# Side-chain mutations in a minibinder against a bacterial DUF4034 domain-containing protein

The target was a bacterial DUF4034 domain-containing protein.

Target sequence: MLELSSPRWSELSDAYGSAAKIPELLRQLSALPSDDGRSEPWFSLWSALAHQGDVYSASFAAVPHVIAAIASSPERVTDVYFHFPAWVEICRHKNGVDVPDELVADYFDSLSRIPALVASAEEKQWSAAFTACALSATAAAKGQHELAEALLELTSSDTVGEFLEWSYDR

Starting binder sequence: SSAEKLARLKERLKDDTENFKIIYELYEKNGGKMPKLSNAYKSEFFGGNVDDPLEAALKRIEDTRRRILDVIAESQ

Here is the predicted structure of the unmutated complex.
Amino acid sequence: MLELSSPRWSELSDAYGSAAKIPELLRQLSALPSDDGRSEPWFSLWSALAHQGDVYSASFAAVPHVIAAIASSPERVTDVYFHFPAWVEICRHKNGVDVPDELVADYFDSLSRIPALVASAEEKQWSAAFTACALSATAAAKGQHELAEALLELTSSDTVGEFLEWSYDR
Amino acid sequence: SSAEKLARLKERLKDDTENFKIIYELYEKNGGKMPKLSNAYKSEFFGGNVDDPLEAALKRIEDTRRRILDVIAESQ
């Protein structure tokens, strides 16, 4: 994967221009911070790498690092570590965005690790939100992009209940 | 160039402002209370999980405004 020290990051793009500042945000993932919707590094990572459903060359360079953070401690990660890769891949496919040639192998190889990493979290308790995000990332890794997106809707027992009522009444 | 950076940031500011309007309309339509938003919806409009969608939308506007001011300062 593209090394965080590489000057290549400044030549990649995010939502705001050059991705030169993305490596510093990714270094903070070693502490496995959760996404509380306002705190760094996840506020800035989401804002720069998945702005309103757009994804960028820096997004594809970042995904392997997020997945490597999962691999460092699968039992400690929270839902965002699966949510972010899933969403980037959903948006890549939906919007027809090309992965830069030098990033293609690392990006898709990292996605292919997701099913095994989900299994490595087997001993932790899984909330509905974590379960939905882990399954969404697995679906995205397997090329089931619409299923991956639908799974992100099923984030609580209430949401699941609403879906089952809808499907039952079809 | 600074002009190209500003043009891109102005577009982002326009997008951020429109996002706030949409979220505020949801808030008002739901009787002055934010409805529960899906992860896909949050990703679409905020790029992530958010606790307070109105606060997050405003924070994004302020962040983009700050980036614009930085480019202006750099060009002087």

All structures and binding outcomes were predicted by computer, not measured.

## 1. Binder position 12

The first candidate had proline in place of Arg12, a first-helix residue that lay against target Tyr16 and hydrogen-bonded to target His51. Predicted binding was greatly enhanced, and this candidate became the template, the design on which further mutations were made and against which they were judged.

Pro12 rested against both target rings without the hydrogen bond. Proline usually disturbs helices, but its compact, nonpolar ring may have suited this aromatic patch. Distant contacts also shifted, so the benefit may not have been purely local.

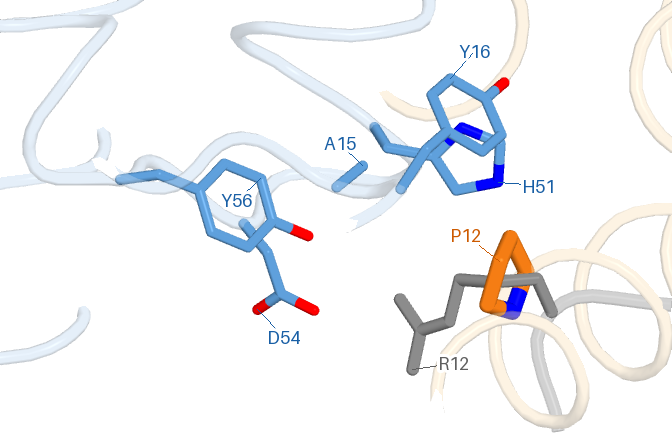
Proline in place of Arg12 near target Ala15, Tyr16, His51, Asp54 and Tyr56, with the old side chain gray, the new one orange and target residues blue. Each close-up shows one of several predicted models, with close polar atoms joined by dashes; some don't hold up in repeat predictions, and the text doesn't count them.

## 2. Binder positions 55 and 67

This candidate had aspartate in place of Glu55 and lysine in place of Arg67, both in the third helix. Glu55 had formed a salt bridge with target Arg38, and Arg67 had leaned on target Tyr16. Given these mutations, predicted binding dropped, and the template was kept.

Both interactions survived, so the contacts did not explain the loss. Keeping the charges was evidently not enough.

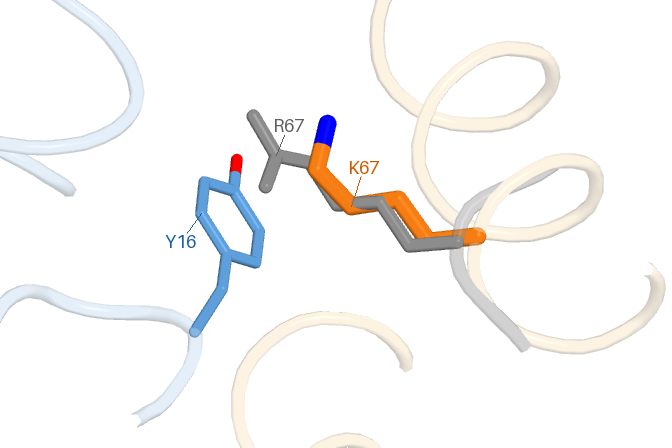
Lysine in place of Arg67, beside target Tyr16.

## 3. Binder positions 12 and 67

The binder was altered with leucine in place of Pro12, which touched target Tyr16 and His51, and asparagine in place of Arg67, which also touched Tyr16. Its modelled grip was thereby loosened, and neither mutation was retained.

The new residues kept these partners and Leu12 also reached target Ala15, but binder Asp15 lost hold of target Gln52. The bulkier leucine may have shifted the first helix, although asparagine could equally have been responsible.

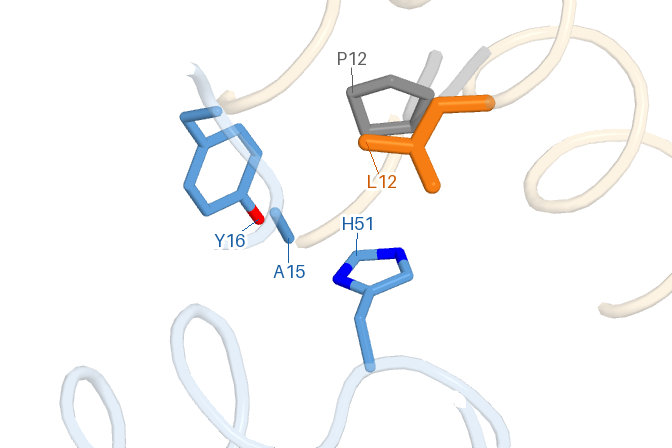
Leucine in place of Pro12, with target Ala15, Tyr16 and His51.

## 4. Binder positions 8, 9 and 12

This candidate had lysine in place of Arg8, tryptophan in place of Leu9 and threonine in place of Pro12. Arg8 had hydrogen-bonded to the backbone of target Asp14 and Ala15. Leu9 and Pro12 had flanked target Tyr16, with Pro12 also meeting His51. Together the mutations pushed predicted binding sharply downward and were discarded.

No reliable complex was modelled. Changing so much around one target loop may have spoiled the fit, but no single mutation could be blamed.

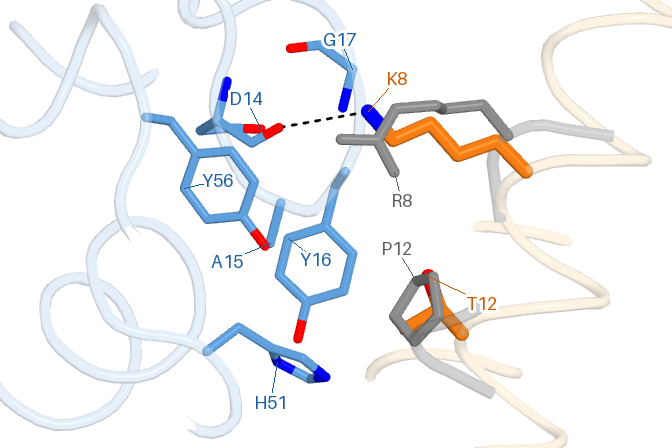
Lysine in place of Arg8 and threonine in place of Pro12, near target Asp14 to Gly17, His51 and Tyr56.

## 5. Binder positions 8, 19 and 67

The mutations were glutamine in place of Arg8, glutamate in place of Asn19 and valine in place of Arg67. The arginines had engaged the target's Asp14 to Tyr16 loop, while Asn19 had grazed target Gln52. The predicted effect on binding was strongly negative, and the template stood.

The binder's placement became uncertain. Removing two positive charges and adding a negative one may have been unfavorable against this acidic target.

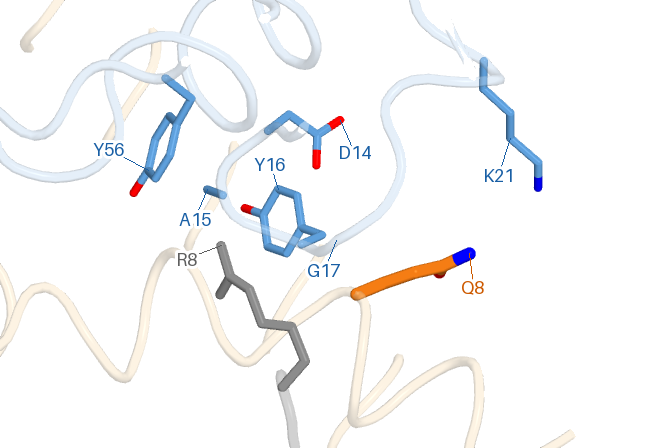
Glutamine in place of Arg8, overlaid on the template's pose, near target Asp14 to Gly17, Lys21 and Tyr56.

## 6. Binder positions 19, 45 and 48

Here arginine in place of Asn19, leucine in place of Phe45 and histidine in place of Gly48 were examined. Asn19 had brushed target Gln52, Phe45 had rested against it, and Gly48, in a loop, had skimmed target Asp35, Trp46 and His83. Predicted binding was greatly diminished, and the candidate was set aside.

Arg19 hydrogen-bonded to Gln52, and His48 to Asp35 and Trp46. However, Leu45 scarcely reached Gln52, and binder Ser43 and Glu44 lost their hydrogen bonds to target His83 and Gln52, respectively. The new bonds may have come at the cost of seating the second helix.

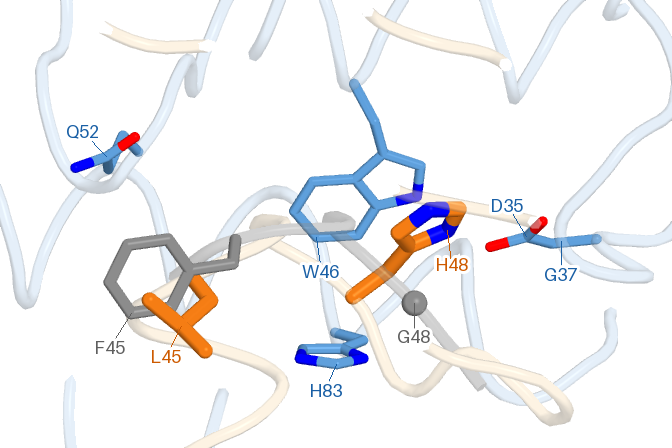
Histidine in place of Gly48 and leucine in place of Phe45, with target Asp35, Gly37, Trp46, Gln52 and His83.

## 7. Binder position 45

This candidate had tyrosine in place of Phe45, the second-helix residue lying against target Gln52. Predicted binding stayed about level, and the template kept phenylalanine.

Tyr45 met Gln52 only lightly, while the backbone of binder Asn49 gained a hydrogen bond to target Asp35. The added hydroxyl appeared tolerated but offered no clear advantage.

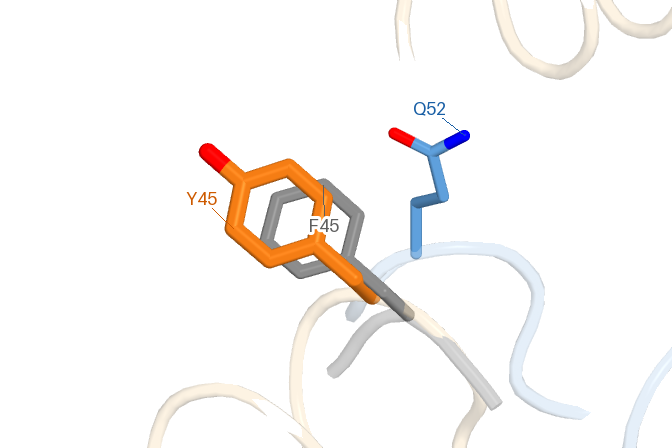
Tyrosine in place of Phe45, beside target Gln52.

## 8. Binder position 46

The binder was altered with leucine in place of Phe46, which had only marginal contact with target Trp46. Its computed grip was loosened, so phenylalanine stayed.

Leu46 made no persistent contact with the target, and binder Arg60 no longer lay against target Ser47, although other contacts formed. The larger aromatic ring may have helped to hold the binder's own helices in position.

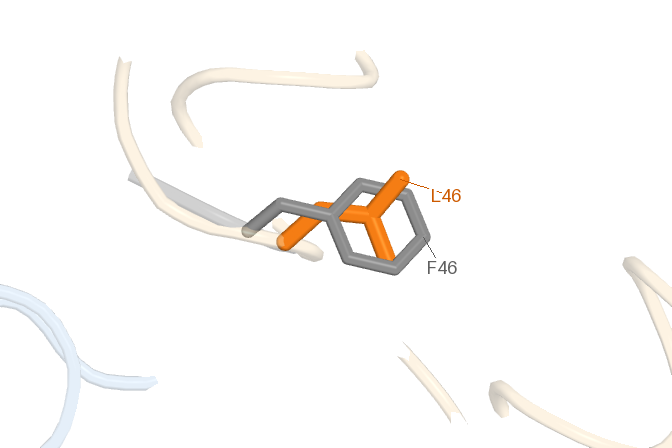
Leucine in place of Phe46, with no target residue close enough to be drawn.

## 9. Binder position 40

This candidate had isoleucine in place of Ala40, a second-helix residue whose backbone hydrogen-bonded to target Glu153. The mutation pushed predicted binding upward and entered the template.

Ile40 nestled against target Glu149 and Glu153, and binder Glu44 came to rest on target Trp87. Glutamate has a nonpolar stem beneath its charged tip, and isoleucine probably covered surface there that alanine could not reach.

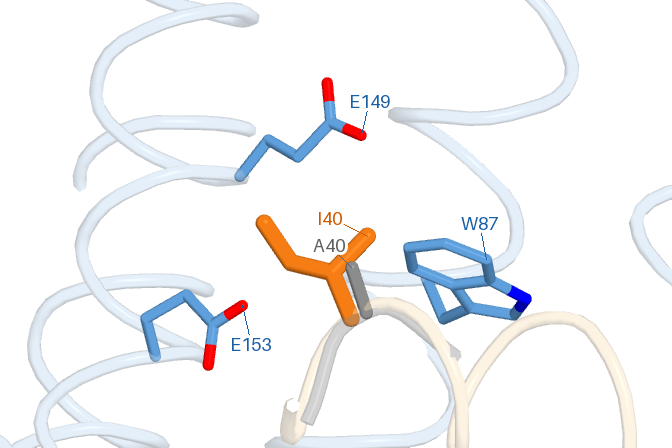
Isoleucine in place of Ala40, with target Trp87, Glu149 and Glu153.

## 10. Binder positions 26, 43 and 44

The mutations were alanine in place of Leu26, threonine in place of Ser43 and glutamine in place of Glu44. Leu26 had no lasting target contact. Ser43 had hydrogen-bonded to target His83, Glu44 had made backbone hydrogen bonds with target Gln52 and Gly53, and both had touched target Trp87. The predicted effect was positive, and all three were carried forward.

Thr43 kept the His83 bond while fitting against target Trp46, His83 and Trp87, plausibly helped by its extra methyl group. Gln44 lay against Gln52 and Trp87, keeping the backbone bond to Gln52, and binder Ile40 reached target Leu152. Ala26 remained off the interface. This candidate alone could not apportion the credit.

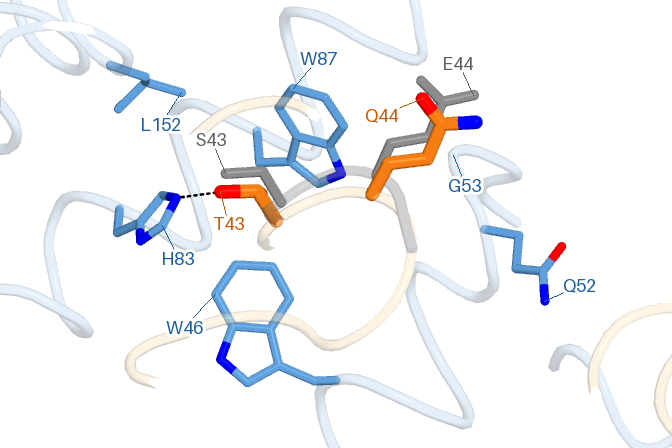
Glutamine in place of Glu44 and threonine in place of Ser43, with target Trp46, Gln52, Gly53, His83, Trp87 and Leu152.

## 11. Binder position 44

Here glutamate in place of Gln44 was examined, reversing one mutation at a residue that touched target Gln52 and Trp87. Predicted binding was diminished, and glutamine was kept.

Glu44 had the same partners, though contacts shifted elsewhere. The side chains are nearly identical in shape, which suggested a cost for partly burying a negative charge on an acidic target. It also implied that glutamine had contributed to the preceding gain.

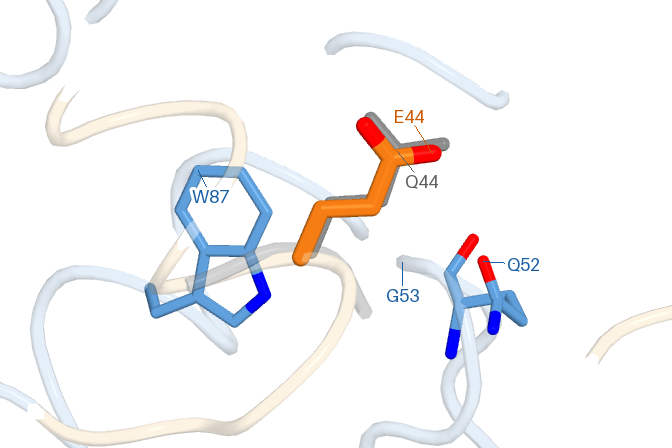
Glutamate in place of Gln44, with target Gln52, Gly53 and Trp87.

## 12. Binder position 67

This candidate had lysine in place of Arg67, against target Tyr16, now as the sole mutation. Predicted binding dropped steeply, and arginine was retained.

Lys67 still touched Tyr16, while binder Arg8 lost its hydrogen bond to the backbone of target Ala15. These small changes hardly explained so large a fall. Arginine's flat guanidinium group may have suited the tyrosine ring better, consistent with the losses in candidates 2, 3 and 5.

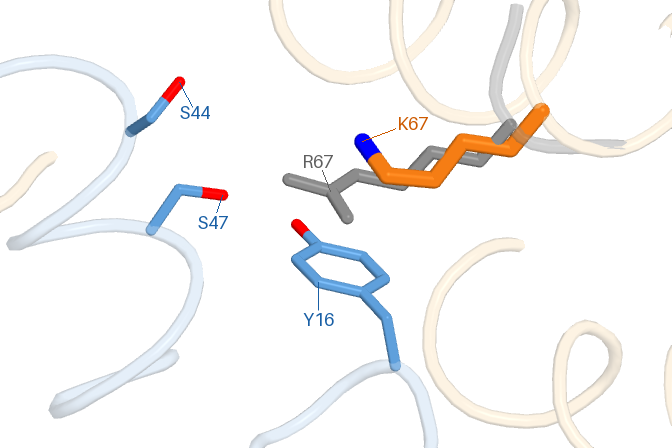
Lysine in place of Arg67, with target Tyr16, Ser44 and Ser47.

## 13. Binder positions 12 and 43

The binder was altered with serine in place of Pro12, which met target Tyr16, and serine in place of Thr43, which met target Trp46, His83 and Trp87. Its predicted grip was greatly loosened, and the template was unchanged.

The model found no dependable binding arrangement. Both mutations removed nonpolar surface from aromatic patches, perhaps weakening two anchors at once.

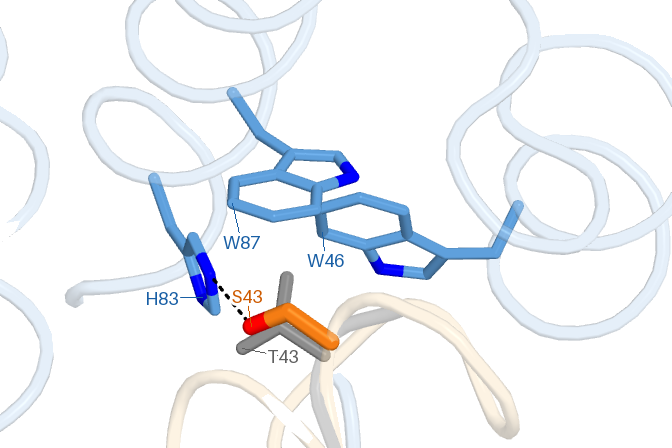
Serine in place of Thr43, with target Trp46, His83 and Trp87.

## 14. Binder positions 14 and 61

This candidate had arginine in place of Lys14, in the first helix, and valine in place of Ile61, in the third. Neither original residue consistently touched the target. The pair pushed predicted binding upward, and the candidate became the template.

The new residues also stayed off the interface, and binder Asp15 and Ser38 lost contacts with target His51 and Glu153, respectively. The contacts did not account for the gain, which may have arisen within the binder's fold.

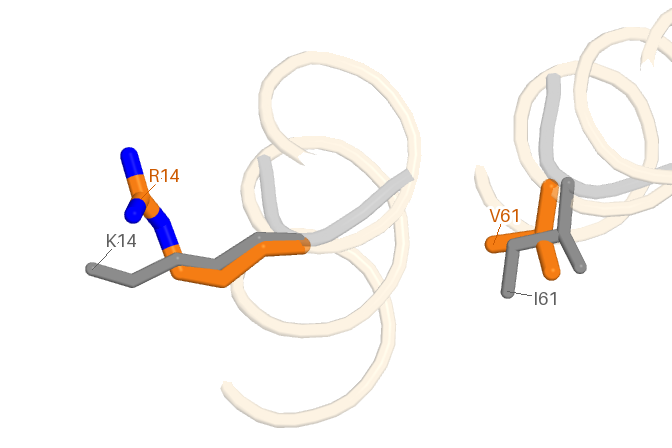
Arginine in place of Lys14 and valine in place of Ile61, with no target residue near enough to be drawn.

## 15. Binder positions 45, 47 and 63

The mutations were histidine in place of Phe45, asparagine in place of Gly47 and leucine in place of Asp63. Phe45 had lain against target Gln52 and Asp63 against target Phe43, while Gly47 had grazed target Asp35, Trp46 and His83. The predicted effect was strongly negative, and none was adopted.

The complex could not be modelled with confidence. As in candidate 6, Phe45 and a loop glycine were both replaced, hinting that this region needed its nonpolar ring, its flexibility or both.

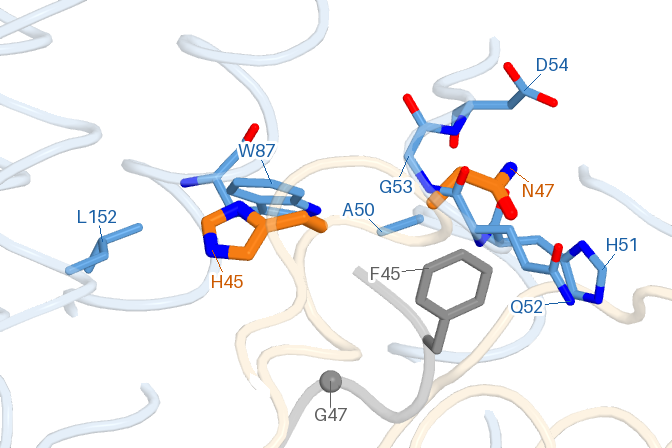
Asparagine in place of Gly47 and histidine in place of Phe45, overlaid on the template's pose, with target Ala50 to Asp54, Trp87 and Leu152.

## 16. Binder position 8

Here lysine in place of Arg8 was examined alone. The arginine had hydrogen-bonded to the backbone of target Asp14 and Ala15 and touched Tyr16 and Gly17. Predicted binding was essentially unaffected, and the template kept arginine.

Lys8 retained only the Gly17 contact, so the hydrogen bonds appeared dispensable. Although the template had since changed, this pointed to position 9 or 12 as the likelier source of the loss in candidate 4.

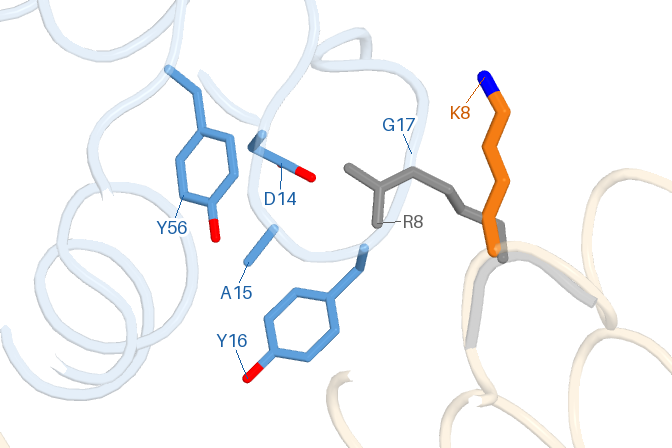
Lysine in place of Arg8, with target Asp14 to Gly17 and Tyr56.

## 17. Binder position 15

This candidate had asparagine in place of Asp15, whose backbone hydrogen-bonded to target Gln52. Predicted binding dropped, and aspartate stayed.

Asn15 preserved that bond, and binder Ser38 regained one to target Glu153, leaving the decline unexplained by contacts. Removing a negative charge was therefore not always favorable, even against an acidic target.

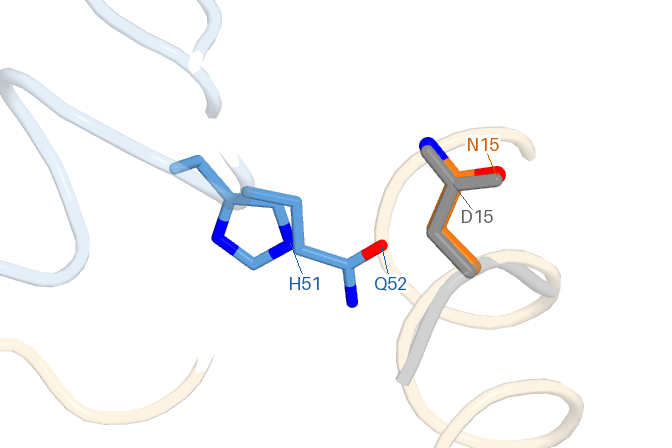
Asparagine in place of Asp15, with target His51 and Gln52.

## 18. Binder positions 12, 43 and 49

The binder was altered with arginine in place of Pro12, serine in place of Thr43 and serine in place of Asn49. Pro12 had touched target Tyr16, Thr43 had fitted among target Trp46, His83 and Trp87, and Asn49 had brushed target Asp35 to Gly37 and Asp79. The modelled grip was greatly loosened, and the mutations were dropped.

Arg12 touched Ala15, Tyr16 and His51 and hydrogen-bonded to the Ala15 backbone, while Ser49 hydrogen-bonded to Asp35, Gly37 and Asp79. Ser43 kept its His83 bond but lost the close fit against Trp46 and His83. The added polar contacts apparently could not offset undoing mutations from candidates 1 and 10.

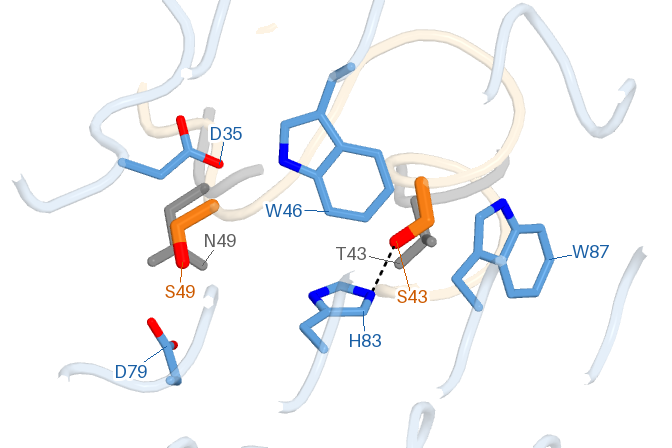
Serine in place of Asn49 and serine in place of Thr43, with target Asp35, Trp46, Asp79, His83 and Trp87.

## The final design and what the predictions favored

Candidate 14 was the best overall, with a confidently modelled interface and far better predicted binding than the starting design. It carried the mutations to Pro12, Arg14, Ala26, Ile40, Thr43, Gln44 and Val61.

Final binder sequence: SSAEKLARLKEPLRDDTENFKIIYEAYEKNGGKMPKLSNIYKTQFFGGNVDDPLEAALKRVEDTRRRILDVIAESQ

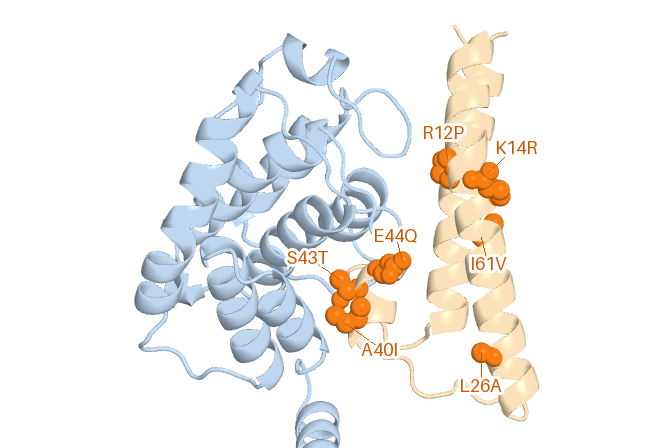
The final complex, with the target pale blue, the binder pale orange and side chains that differ from the start as orange spheres.

Around target Tyr16, the predictions favored proline at binder position 12 and arginine at 67, with Leu9 alongside. Position 8 accepted either arginine or lysine. Near target His51 and Gln52, aspartate was preferred to asparagine at binder position 15, and binder Asp16 supplied a hydrogen bond to His51.

In the binder's second helix, they favored a branched nonpolar residue at 40, against target Glu149, Leu152 and Glu153, and neutral glutamine at 44, against Gln52 and Trp87. Threonine at 43 appeared to suit target Trp46, His83 and Trp87, though it was never tested alone. Position 45 accepted phenylalanine or tyrosine, and 46 favored phenylalanine over leucine. Salt bridges from binder Glu55 to target Arg38, and from binder Lys36 to target Asp158 and Glu162, also featured in the final interface.

The predictions argued against replacing Pro12 or Arg67, even with lysine at 67, and against a negative charge at 44. Less certainly, they discouraged returning to serine at 43 or replacing binder Gly47 and Gly48. Overall, they favored a close fit to the target's aromatic and nonpolar surfaces over the mere addition of hydrogen bonds.